# Side-chain choices in a minibinder for O-acetyl-ADP-ribose deacetylase

The target was O-acetyl-ADP-ribose deacetylase, an enzyme that removes the acetyl group from O-acetyl-ADP-ribose.

Target sequence: MKIVQGDITRLDVDAIVNAANGQLAPGGGVCGAIHRAAGSDLAEACAKIGGCPTGEARITPGFDLKARYVIHAVGPVWHGGDSGEDEALAACYRNAIALANENGLRSIAFPAISTGIYGFPPERAATLAVEAAGKALAKHPKVERVIFCCFDDVSAKRHRNALAAYRKQP

Starting sequence of the 66-residue minibinder: QRAFPSDAAQKAFLERVYAELRRRGLLTPSVRQEFQNWTRLWKQFSPAVRYREFSRFFRRILEANQ

In silico complex, binder last:
Amino acid sequence: MKIVQGDITRLDVDAIVNAANGQLAPGGGVCGAIHRAAGSDLAEACAKIGGCPTGEARITPGFDLKARYVIHAVGPVWHGGDSGEDEALAACYRNAIALANENGLRSIAFPAISTGIYGFPPERAATLAVEAAGKALAKHPKVERVIFCCFDDVSAKRHRNALAAYRKQP
Amino acid sequence: QRAFPSDAAQKAFLERVYAELRRRGLLTPSVRQEFQNWTRLWKQFSPAVRYREFSRFFRRILEANQ
Repeated sequence: MKIVQGDITRLDVDAIVNAANGQLAPGGGVCGAIHRAAGSDLAEACAKIGGCPTGEARITPGFDLKARYVIHAVGPVWHGGDSGEDEALAACYRNAIALANENGLRSIAFPAISTGIYGFPPERAATLAVEAAGKALAKHPKVERVIFCCFDDVSAKRHRNALAAYRKQP
Repeated sequence: QRAFPSDAAQKAFLERVYAELRRRGLLTPSVRQEFQNWTRLWKQFSPAVRYREFSRFFRRILEANQ
């Protein structure tokens, strides 16, 4: 697992993950940036899918992106932690990596999921992301590289700290 | 706008492209996987989008193997 800071829409990887909404519609933040970079055919493809439940993922081509595919993962809205938000967030990483493996994709890059307007506590989310991705990598041998593409230094530090803690586990 | 006129026409085109890639010695395991991924995803797209994106996929394979 690797942490980079940068613009996920410019990565040359097999798949980038979109922090999607349940309608799979164009949104703000990283979702909006992905849709703008991919072109309007991405929104058309997403509309044909007809939505995606929280914790699940769907795959489309990358269209005008350098990445060959987009995996749209729908993270939870934070409601205080007692509504299954941890499990739903972990499921996003697990299901995105399983979907990458099913399609023979060797690299996948994740943005932070649910930590923007959806309100998931950022340090808690980074810990869950690294743990869920690490466990999914062990189960899915076709996926060789998971990248956490962090928007800023603070997010990158959170993910580096989470990765260090993960690697100390037996 | 170019588009596949039917599912049968799309199948015939995909088979023709596959045969051409085989003739050129370009059916690596990675290329075969991409072909399968593309054909598995096609029903999510309009006939015009399918035609354009499959043409882009074929071009990408040829460019990577110059």

The site on the target combined helix residues (D41, E44, A45, K48, N103), strand residues (I59, T60, P61, Y69) and loop residues (F63 through K66, R68, L105). All structures described here were computed, and every outcome is a prediction drawn from those models rather than a measurement.

Each candidate carried a mutation in the binder and was compared with the reference, meaning the best design up to that point. The starting sequence was the first reference.

## 1. E34D

In helix 2 of the binder, E34 formed a salt bridge with target R68 and both touched and hydrogen-bonded to target Y69. With aspartate there, the candidate was predicted to bind more tightly and became the reference. D34 kept those interactions and also packed against R68, while binder V49 and R56 gained contacts elsewhere. Aspartate offers the same charge on a side chain one carbon shorter, which may have allowed a closer fit.

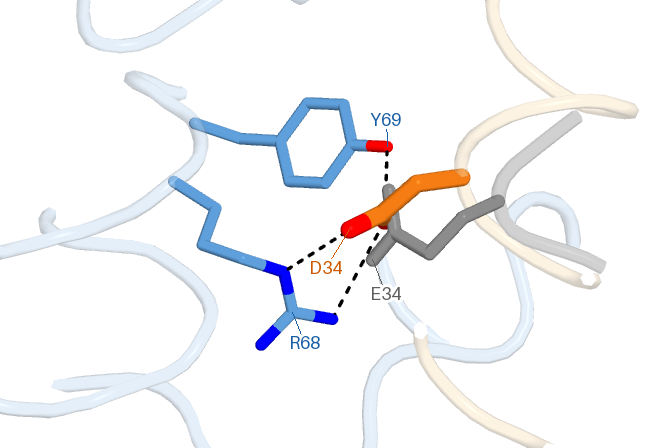
Close-up of E34D, with the old side chain in gray, the new one in orange, and target R68 and Y69 in blue. The close-ups each come from a single predicted structure, whose polar contacts are dashed; some don't hold up in repeat predictions, and the text doesn't count them.

## 2. Q33H

The neighboring binder residue, Q33, rested against target N103 and G104. Replacing it with histidine reduced predicted binding, so the reference stood. H33 touched only G104, and binder V49 lost its packing against target D41, E44 and F63. The rigid ring perhaps followed this surface less well than flexible glutamine.

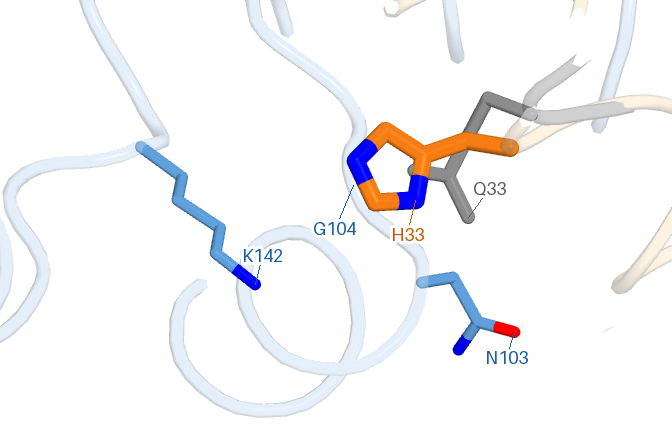
Q33H shown with target N103, G104 and K142.

## 3. N37E

Binder N37, in helix 2, lay against target Y69 and N103, hydrogen-bonding to the tyrosine and to the N103 backbone. Predicted binding was far weaker with glutamate, and the mutation was dropped. The complex could not be modeled reliably, so the new contacts were unknown. Glutamate is longer, charged and lacks the hydrogen-bond donor of asparagine, any of which could have spoiled the fit.

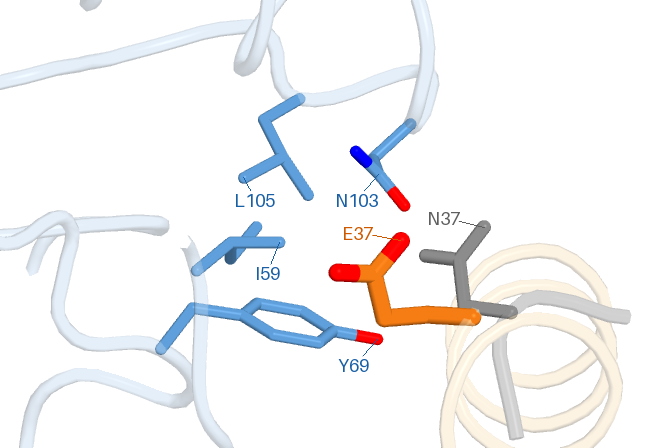
N37E laid onto the pose of the reference, with target I59, Y69, N103 and L105.

## 4. F45H

From the loop between binder helices 2 and 3, F45 packed against target A45 and P61. The histidine candidate was inferior by the score and was set aside. H45 reached A45 but not P61, and binder V49 and R56 lost contacts, although binder L41 picked up P61. A polar ring was probably a poorer partner for these nonpolar target residues.

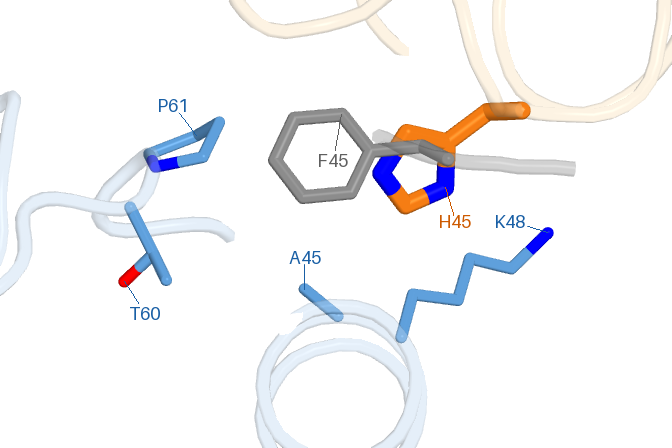
F45H beside target A45, K48, T60 and P61.

## 5. R52V

R52, in binder helix 3, formed salt bridges with target D41 and E44. With valine in its place, the candidate was predicted to bind more weakly and was not kept. No dependable binding arrangement emerged. Short, uncharged valine cannot pair with acidic side chains, so lost charge attraction was a likely cause.

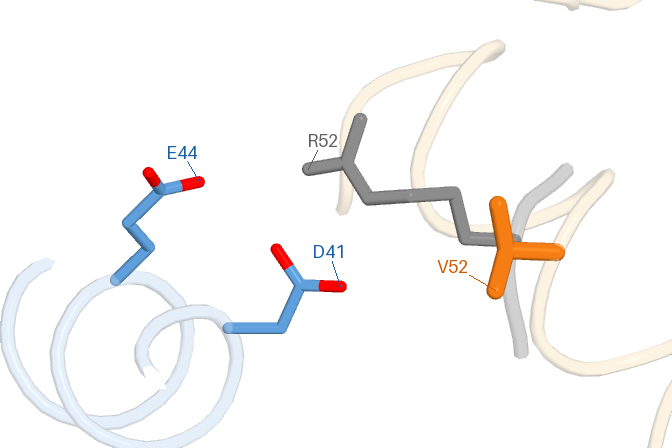
R52V with target D41 and E44.

## 6. Q44D

Binder loop residue Q44 only grazed target K48, I49 and I59. Predicted binding was reduced with aspartate, and glutamine stayed. D44 merely brushed K48, forming no salt bridge despite the opposite charges. Among other shifts, binder F45 lost target P61, and binder E53 came close to the like-charged target D41. The cost may therefore have been indirect, arising from how the loop sat.

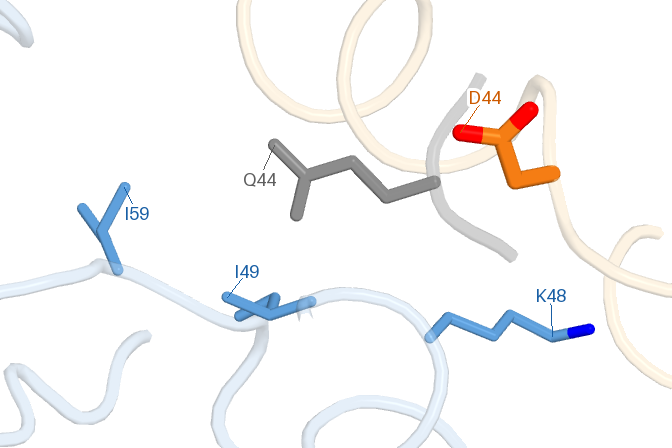
Q44D near target K48, I49 and I59.

## 7. F45L

Leucine was next substituted for binder F45, the loop residue lying on target A45 and P61. Predicted binding improved, and the reference became E34D+F45L. L45 packed against target A45 and F63, while binder L41 gained contact with P61. Taken with the histidine result, this suggested that the patch favored a nonpolar side chain but did not need an aromatic ring.

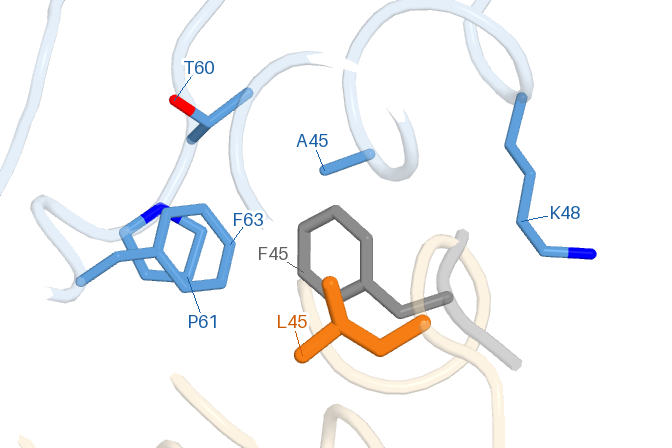
F45L among target A45, K48, T60, P61 and F63.

## 8. Q44D

The same loop mutation was tried beside L45, in a reference where binder Q44 packed against target I49. Once more predicted binding was weaker, and the mutation was discarded. D44 gave up I49 for a glancing contact with target K48, and binder R56 lost its salt bridge to target D41. In both backgrounds, the longer, neutral glutamine seemed to suit the loop better.

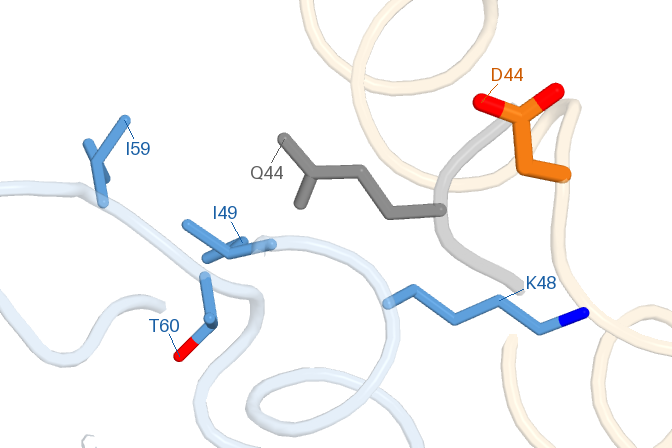
Q44D with target K48, I49, I59 and T60.

## 9. E53F

E53, in binder helix 3, leaned on target P61 and F63. Phenylalanine left predicted binding essentially unchanged, so the reference was retained. F53 touched the same residues, but binder L41 lost P61 and binder R56 lost F63. Any benefit of a hydrophobic ring may have been offset by the packing its neighbors gave up.

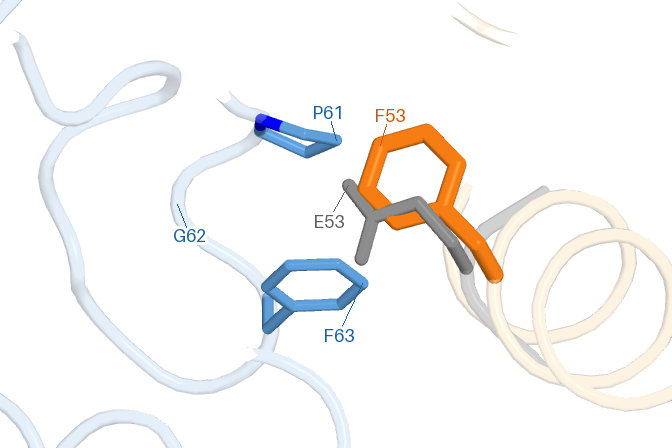
E53F alongside target P61, G62 and F63.

## 10. W42M

W42, in binder helix 2, had no consistent contact with the target. The methionine candidate was superior by the score, making E34D+W42M+F45L the reference. M42 packed against target P61, binder W38 gained a hydrogen bond to target Y69, and binder L41 reached target T60, although binder S46, V49 and E53 lost contacts. Slender, flexible methionine plausibly settled where bulky tryptophan could not.

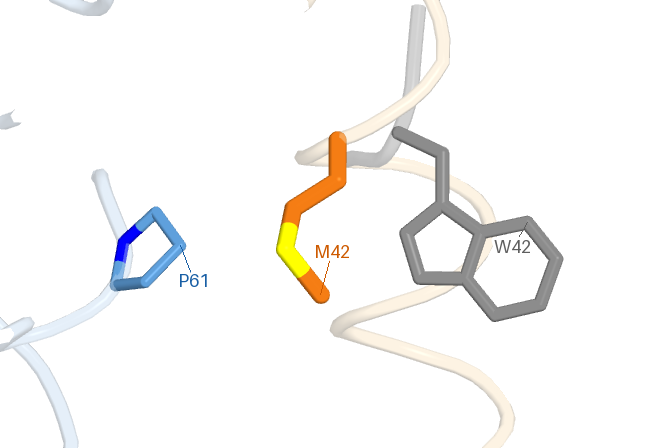
W42M and target P61.

## 11. N37P

Proline replaced binder N37, which still hydrogen-bonded to target Y69 and the N103 backbone. This candidate was predicted to bind far more weakly and was rejected. Its placement on the target was too uncertain to interpret. Proline lacks both the side-chain amide and the backbone NH that a helix relies on, so it probably removed those bonds and distorted helix 2 as well.

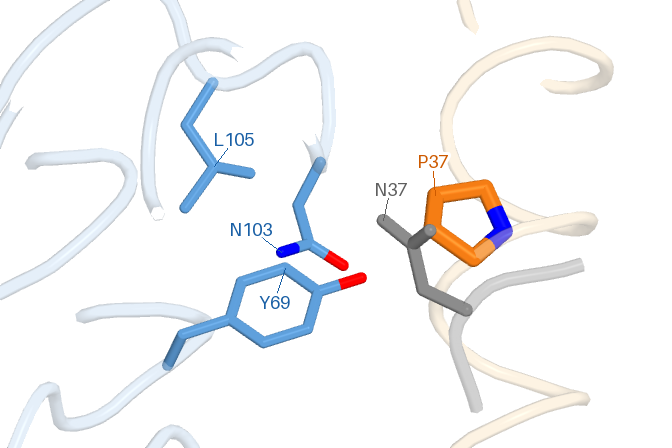
N37P with target Y69, N103 and L105.

## 12. F57Q

F57, in binder helix 3, made no lasting contact with the target. Predicted binding was stronger with glutamine, and F57Q joined the reference. Q57 only skimmed target F63, which hardly explained the gain. Elsewhere, binder W38 exchanged its hydrogen bond to target Y69 for one to the R68 backbone and packed against P61, while binder L45 shifted from target F63 to K48. The benefit may have come from this resettling.

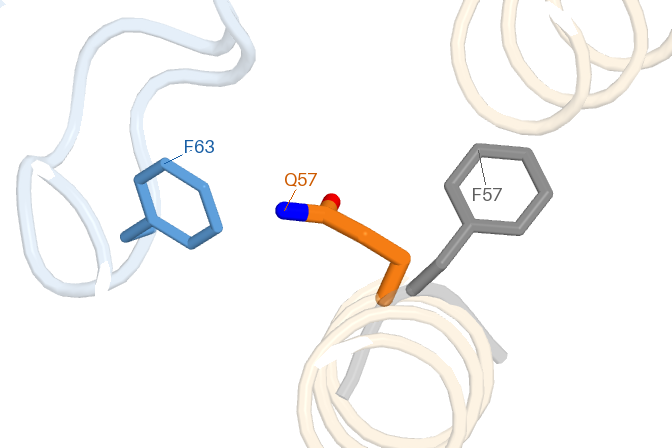
F57Q and target F63.

## 13. L41D

L41, in binder helix 2, lay across target strand residues I59, T60, P61 and Y69. Aspartate greatly reduced predicted binding, and leucine was kept. Modeling gave no trustworthy complex. Burying a charge against this largely nonpolar surface would be expected to cost a great deal, on top of losing the leucine packing.

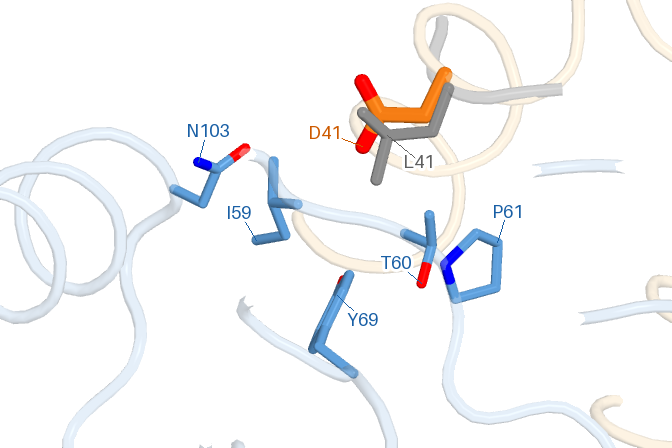
L41D laid onto the pose of the reference, with target I59, T60, P61, Y69 and N103.

## 14. N37Q

This mutation added one carbon to binder N37, whose amide engaged target Y69 and N103. The candidate was inferior by the score and was not carried forward. Q37 made the same hydrogen bonds and packing, and binder R60 even gained a bond to the target F63 backbone, so the contacts did not explain the result. One possibility is that the longer side chain cost more to hold in place.

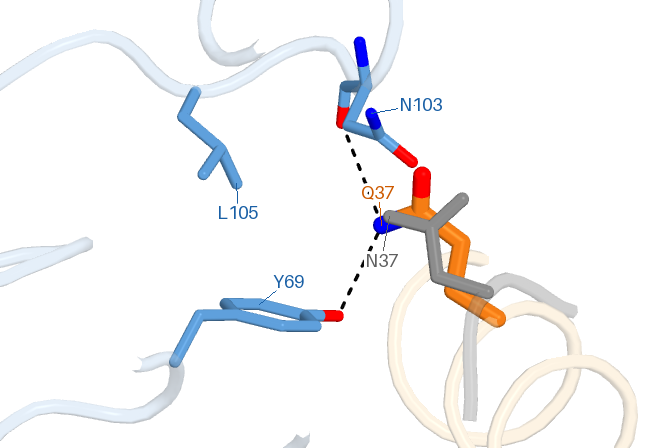
N37Q beside target Y69, N103 and L105.

## 15. D34E

Binder D34, which formed a salt bridge with target R68 and a hydrogen bond with Y69, was returned to glutamate. Predicted binding weakened, so aspartate remained. E34 held on to Y69 but lost R68, and binder W38 and R60 lost hydrogen bonds to the target backbone. This agreed with the first candidate: the shorter acid apparently fitted better in both backgrounds.

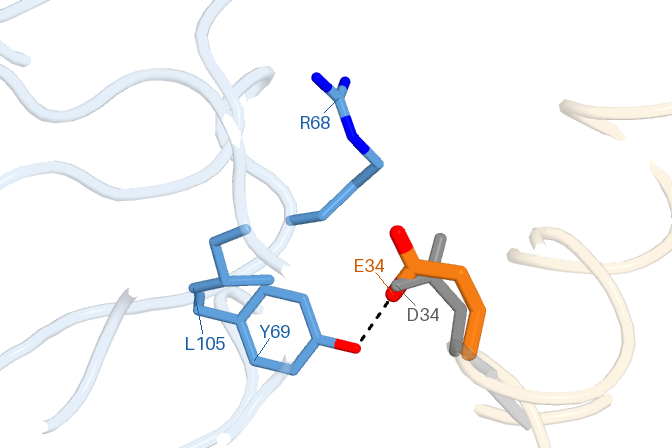
D34E with target R68, Y69 and L105.

## 16. L45I

In the binder loop, L45 now sat against target A45 and K48. With isoleucine, predicted binding was about the same, and the reference did not change. I45 kept both contacts, and binder V49 regained target F63. The position seemed to tolerate either branching pattern in an aliphatic side chain of this size.

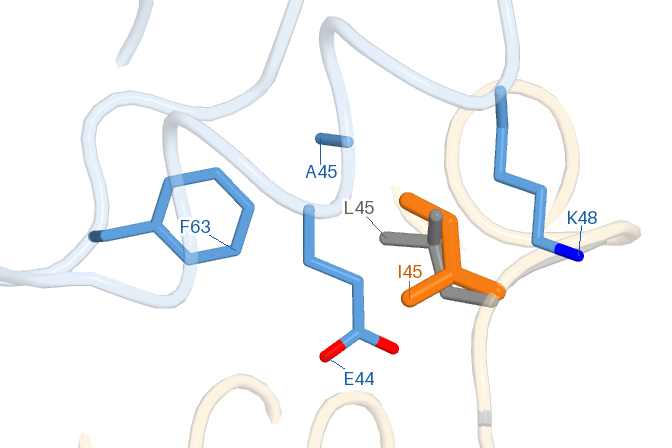
L45I among target E44, A45, K48 and F63.

## 17. R40D

R40, in binder helix 2, hydrogen-bonded to target N103. Reversing its charge with aspartate made no appreciable difference to predicted binding, and arginine stayed. D40 had no stable contact with the target. The lost bond was probably worth little, as is common where water can replace a hydrogen-bonding partner.

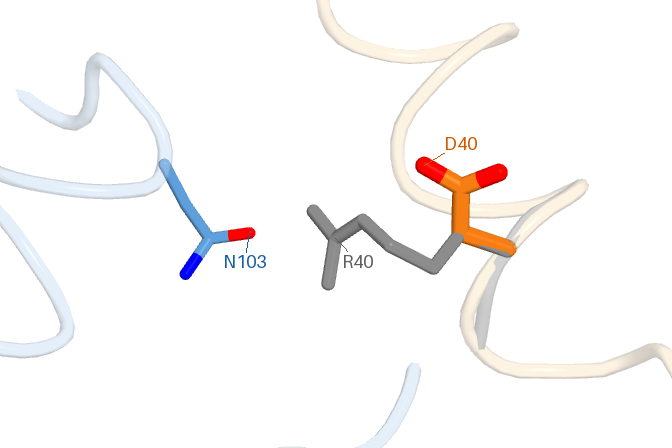
R40D and target N103.

## The overall best design

The best design was candidate 12, E34D+W42M+F45L+F57Q. It was predicted to bind far more tightly than the start, and its interface was modeled with confidence.

Final sequence: QRAFPSDAAQKAFLERVYAELRRRGLLTPSVRQDFQNWTRLMKQLSPAVRYREFSRQFRRILEANQ

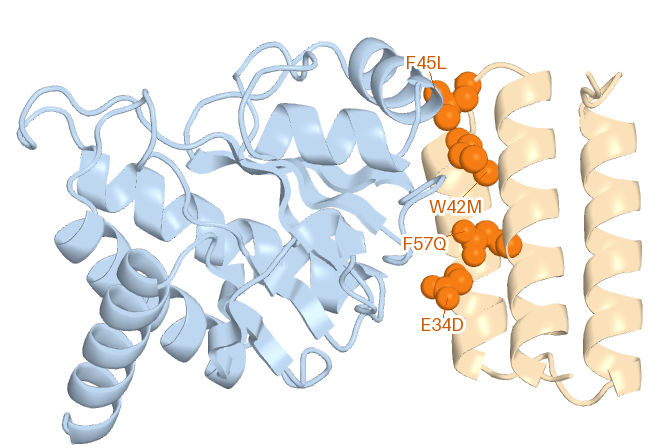
The whole final complex, with the target in pale blue, the binder in pale orange and the side chains that differ from the start as orange spheres.

## What this target wants from a binder

The predictions favored an interface carried by binder helix 2, with aspartate at 34 for target R68 and Y69, asparagine at 37 for Y69 and the N103 backbone, and leucine at 41 across the strand surface. Nearby, they preferred medium-sized nonpolar side chains to the rings tried: methionine at 42 against target P61, and leucine or isoleucine at 45 against target A45.

In helix 3, they favored arginine at 52, facing target D41, and glutamine over phenylalanine at 57. Binder W38, R56 and R60 also contacted the target in the final model but were never varied. Positions 40 and 53 each tolerated the one substitution tried.

By these predictions, the changes most worth avoiding were an acid at binder position 37 or 41 and proline at 37. Less severe losses came from lengthening the side chain at 34 or the amide at 37, and from histidine at 33 or 45, aspartate at 44 or valine at 52.